Scientist: The target is RNA polymerase II C-terminal domain phosphatase-like 3 (CPL3) from Arabidopsis thaliana.

Target sequence: FASQKLSLVLDIDHTLLNSAKFNEVESRHEEILRKKEEQDREKPYRHLFRFLHMGMWTKLRPGIWNFLEKASKLYELHLYTMGNKLYATEMAKLLDPKGVLFNGRVISKGDDGDPLDGDERVPKSKDLEGVMGMESSVVIIDDSVRVWPQHKMNLIAVERYLYFPCSRRQFGLLGPSLLEL

Starting nanobody, numbered sequentially along the chain: EVQLVESGGGLVQPGGSLTLSCAASGFTFSDYWLAWYRQAPGKKRELVAGISYGGDTVYMDSVKGRFTISRDNAKNSVYLQMNSLRAEDTAVYYCATYEYPYSGEYFDYWGQGTLVTVSS

Colleague: Every structure here, and every gain, loss or lack of change, is computed rather than measured.

Scientist: What does D31S/D56S/Y100R do to the starting nanobody?

Colleague: The modelled interaction gets stronger, and this becomes the current lead. The binder loses an acid from each of CDR1 and CDR2 and gains a positive charge in CDR3. Neither design is placed reliably on the target, so contacts cannot explain the gain, and no single substitution gets the credit.

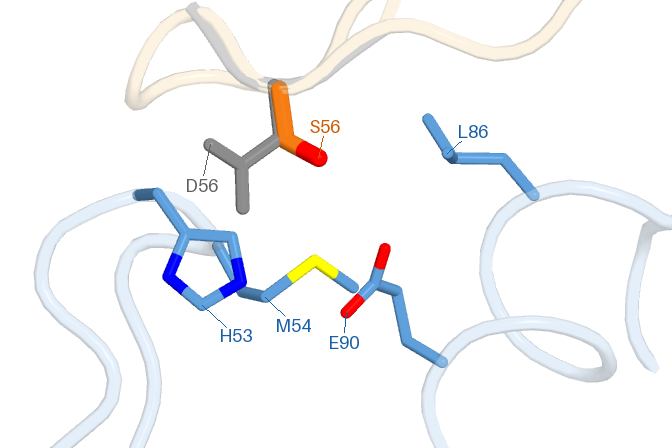
D56S near target His53, Met54, Leu86 and Glu90, with the old binder overlaid on the new pose, the old side chain gray, the new one orange and target residues blue. Only one of the repeated predictions is pictured each time, with dashes for its possible hydrogen bonds; the text goes by what most predictions agree on, which may be fewer bonds.

Scientist: Building on that, what about P101Y/Y106D in CDR3?

Colleague: The calculation disfavors it. A rigid proline becomes a large aromatic residue, and a tyrosine becomes a short acid. Either could alter the loop, but there is no trustworthy pose to check.

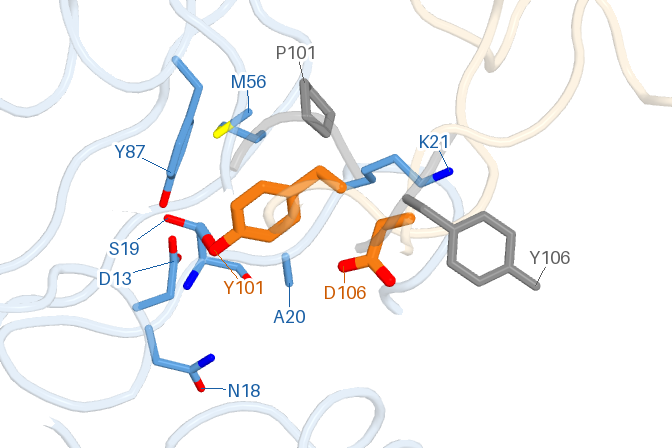
P101Y/Y106D near target Ser19, Lys21, Met56 and Tyr87, with the old binder overlaid on the new pose.

Scientist: And S103G/G104E/E105G, in the same loop?

Colleague: The modelled interaction gets slightly weaker, so the current lead stays. In effect, a glutamate shifts back one place and a serine gives way to glycine. With placement uncertain before and after, the small decline goes unexplained.

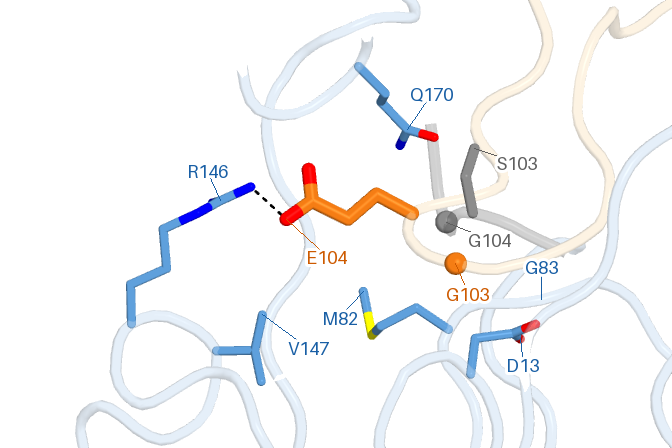
S103G/G104E with target Asp13, Met82, Gly83 and Gln170.

Scientist: How does S52Y/V58W/S103G fare?

Colleague: It is disfavored by the calculation and dropped. Two modest CDR2 side chains become bulky aromatics, while CDR3 gains flexibility. Crowding is conceivable, but neither design has a dependable pose to show it.

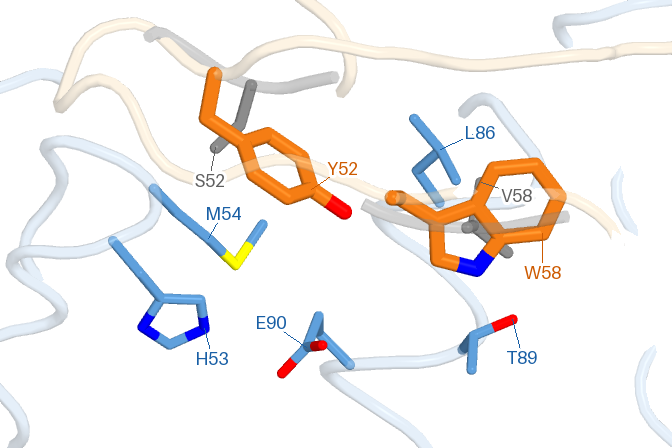
S52Y/V58W with target His53, Met54, Leu86 and Thr89.

Scientist: What comes of P101S/G104E/E105G?

Colleague: A weaker modelled interaction than the current lead's. This round repeats the glutamate shift and removes the proline that restricts the CDR3 backbone. The binder's position remains unsettled, so I cannot point to a lost contact.

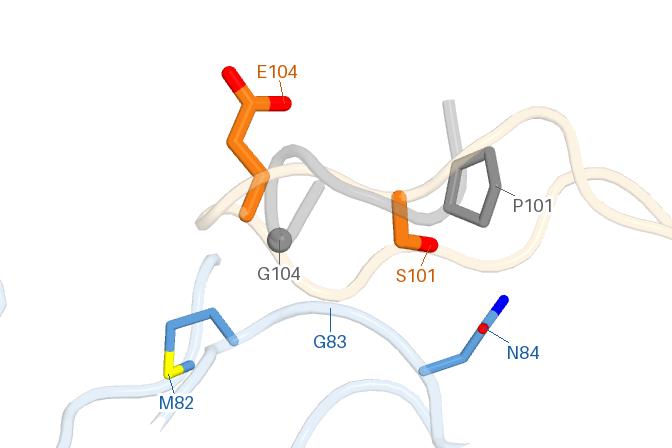
P101S/G104E with target Met82, Gly83 and Asn84.

Scientist: What about F107T alone, toward the end of CDR3?

Colleague: The calculation favors it, and it joins the current lead. The binder now takes a credible pose, in which its Tyr98 hydrogen-bonds to target Asp111 and its Val58 rests against target Leu86. Yet Thr107 itself makes no consistent contact with the target. The benefit may be indirect: replacing a large ring with a small polar side chain could let CDR3 settle differently.

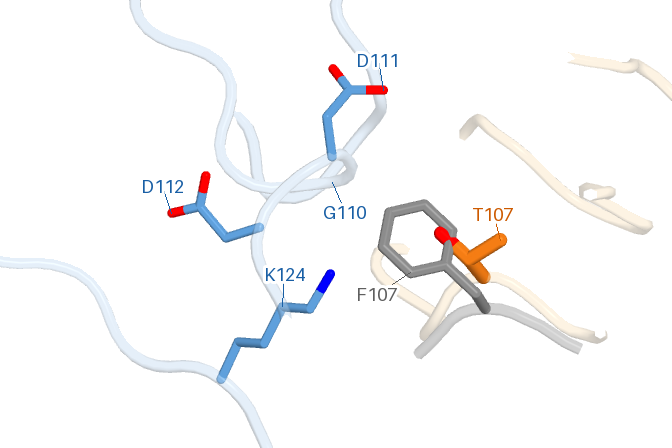
F107T with target Gly110, Asp111, Asp112 and Lys124.

Scientist: From there, what does Y98I/G104E/Y106F do?

Colleague: It weakens the modelled interaction and is not kept. In the current lead, binder Gly104 grazes target Met82, binder Tyr106 grazes target Lys124, and Tyr98 has its hydrogen bond to Asp111. With these CDR3 substitutions, the pose becomes uncertain. Isoleucine has no hydroxyl to offer that acid, which is a plausible cost, though this round cannot separate it from the other two changes.

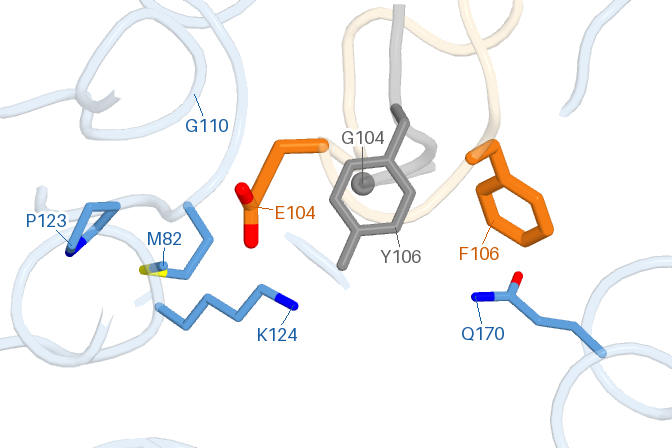
G104E/Y106F near target Met82, Lys124 and Gln170, with the old binder overlaid on the new pose.

Scientist: And V58Y, in CDR2?

Colleague: The modelled interaction gets far weaker. Binder Val58 makes a hydrophobic contact with Leu86 on a target helix, whereas the tyrosine variant has no reliable placement. I infer that a compact branched side chain fits there and a large ring does not. That agrees with the earlier round containing V58W, although tryptophan never appears there alone.

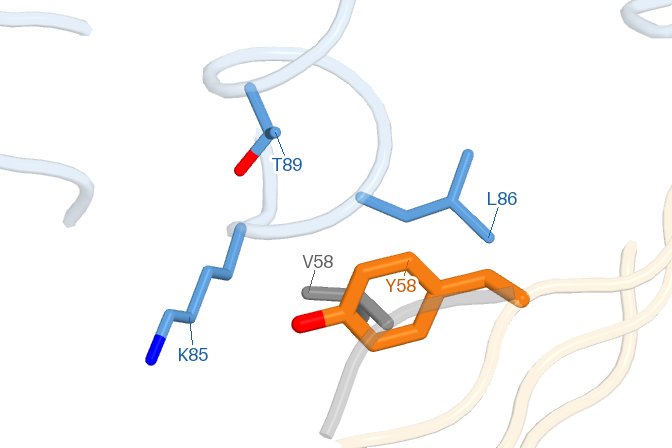
V58Y with target Lys85, Leu86 and Thr89.

Scientist: What happens with G104E by itself?

Colleague: It is strongly disfavored by the calculation. Binder Gly104 only brushes target Met82, yet with glutamate the pose is no longer well defined. The loop may need glycine's small size or backbone freedom, or may not tolerate a charge there. Every earlier combination containing G104E also loses ground, though by less.

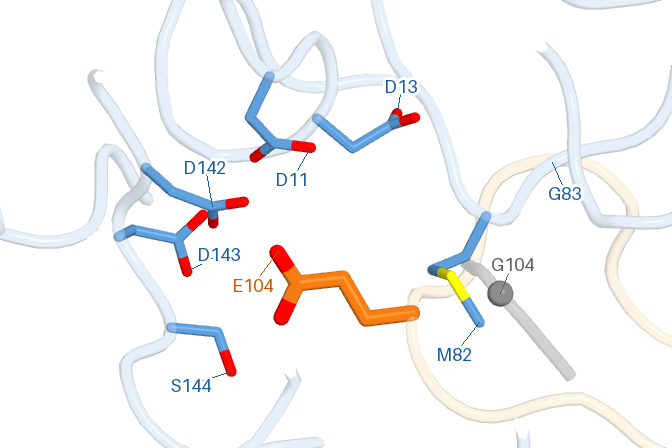
G104E with target Asp11, Asp13, Met82, Asp142 and Asp143.

Scientist: And its neighbor, S103G, by itself?

Colleague: That strengthens the modelled interaction and is carried forward. Binder Ser103 lightly touches target Gln170, while Gly103 skims target Gly83 instead. Elsewhere, binder Tyr98 now presses against target Asp111, and binder Pro101 against target Tyr87. In exchange, binder Trp33 and Ser56 lose their close fit with target Asn84 and His53, respectively. Glycine may allow the loop to reseat. Both earlier combinations containing S103G are disfavored, so a substitution's value can be hidden by its partners or depend on the background.

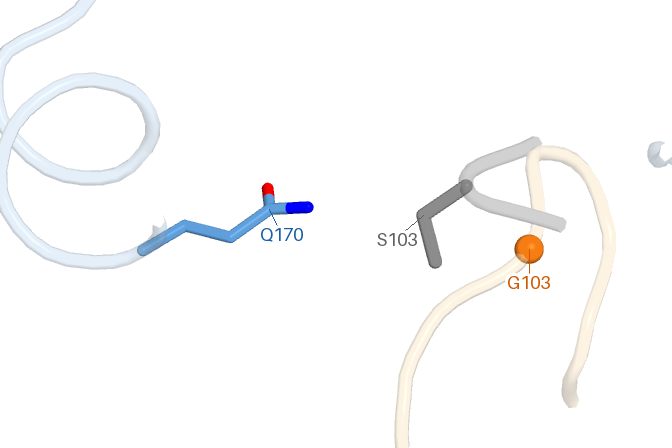
S103G with target Gln170.

Scientist: On this current lead, what does S52Y do?

Colleague: The calculation disfavors it heavily. In CDR2, binder Ser52 hydrogen-bonds to the backbone of target His53, and with tyrosine no convincing pose emerges. Both side chains carry a hydroxyl, but tyrosine holds it much farther out, probably too far to make the same bond.

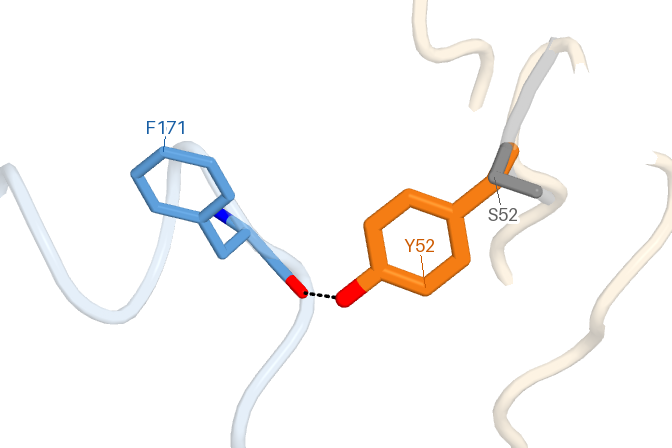
S52Y near target Phe171, with the old binder overlaid on the new pose.

Scientist: How about R100T, in CDR3?

Colleague: The modelled interaction becomes much weaker, so arginine stays. Binder Arg100 makes only glancing contact with target Asn84, yet the threonine variant cannot be placed with confidence. That contact does not explain so large a drop. Arginine's charge, length or influence on loop shape might matter.

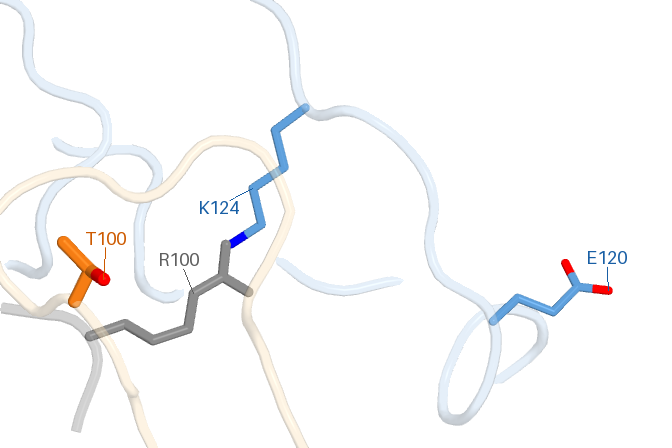
R100T with target Glu120 and Lys124.

Scientist: And the pair R100T/P101S?

Colleague: It too is strongly disfavored by the calculation. Next to Arg100, binder Pro101 nestles against target Met56 and Tyr87, and its backbone hydrogen-bonds to that of target Asn84. The variant has no settled pose. Serine lacks proline's rigid, nonpolar ring, but R100T alone already causes a large drop, so the cost of P101S is unknown.

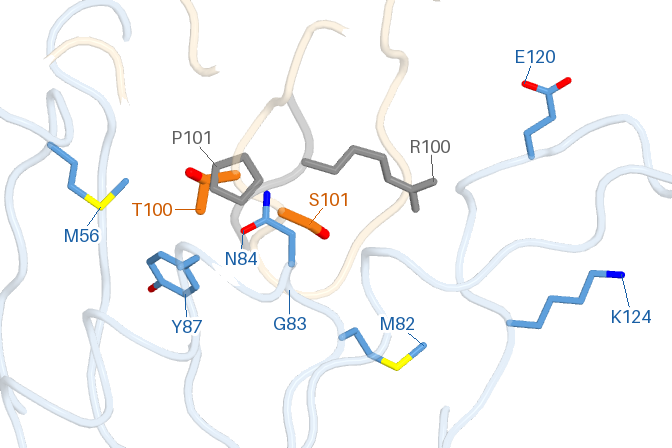
R100T/P101S with target Met56, Asn84, Tyr87 and Glu120.

Scientist: What does S56D/R100S give?

Colleague: A far weaker modelled interaction, leaving the current lead in place. Binder Ser56 sits at the fringe of target His53, Leu86 and Glu90, and binder Arg100 at the fringe of target Asn84. After the change, the placement is doubtful. Restoring an acid near Glu90 could cause repulsion, and losing arginine could hurt as before, but their shares cannot be separated.

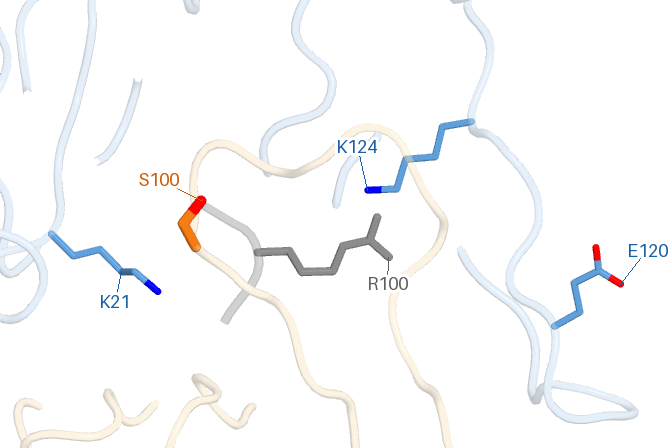
R100S with target Lys21, Glu120 and Lys124.

Scientist: Which design is best overall?

Colleague: The one carrying D31S/D56S/Y100R/S103G/F107T. The calculation favors it far above the start, although its predicted interface is still weak.

Final sequence: EVQLVESGGGLVQPGGSLTLSCAASGFTFSSYWLAWYRQAPGKKRELVAGISYGGSTVYMDSVKGRFTISRDNAKNSVYLQMNSLRAEDTAVYYCATYERPYGGEYTDYWGQGTLVTVSS

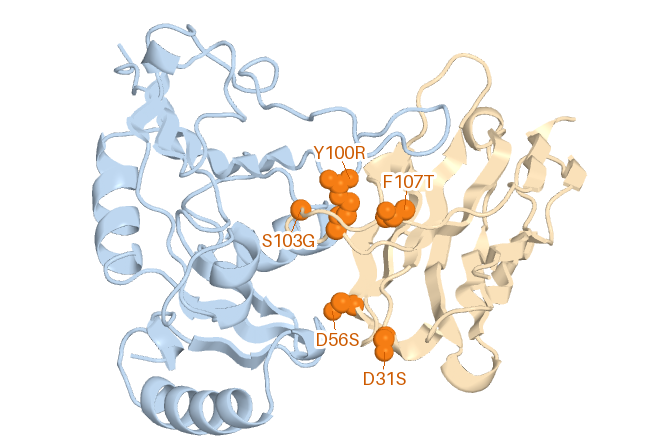
The whole final complex, with the target pale blue, the binder pale orange and side chains that differ from the start as orange spheres.

Scientist: So what does this target want from a binder?

Colleague: The predictions favor nonpolar and aromatic cover for target Met54, Met56, Leu86 and Tyr87, supplied between them by binder Trp33, Val58, Tyr98, Pro101 and Tyr102. Binder Tyr53 also lies against target Gly55, and framework Leu47 against target Lys85 and Asp111.

Polar partners complete the modelled site. Binder Tyr37 and Tyr98 hydrogen-bond to target Asp111, binder Tyr102 to target Glu24, and binder Ser52 to the target's His53 backbone, while binder Glu99 forms a salt bridge with target Lys21. Most of these roles rest on the predicted structure alone.

Single substitutions give firmer guidance. In the binder, the predictions favor a small hydrogen-bonding serine at 52, a compact valine at 58, arginine at 100, glycines at 103 and 104, and threonine over phenylalanine at 107. They argue against bulky rings at 52 or 58, glutamate at 104, and assuming that a residue with little direct contact, such as Arg100, is free to change.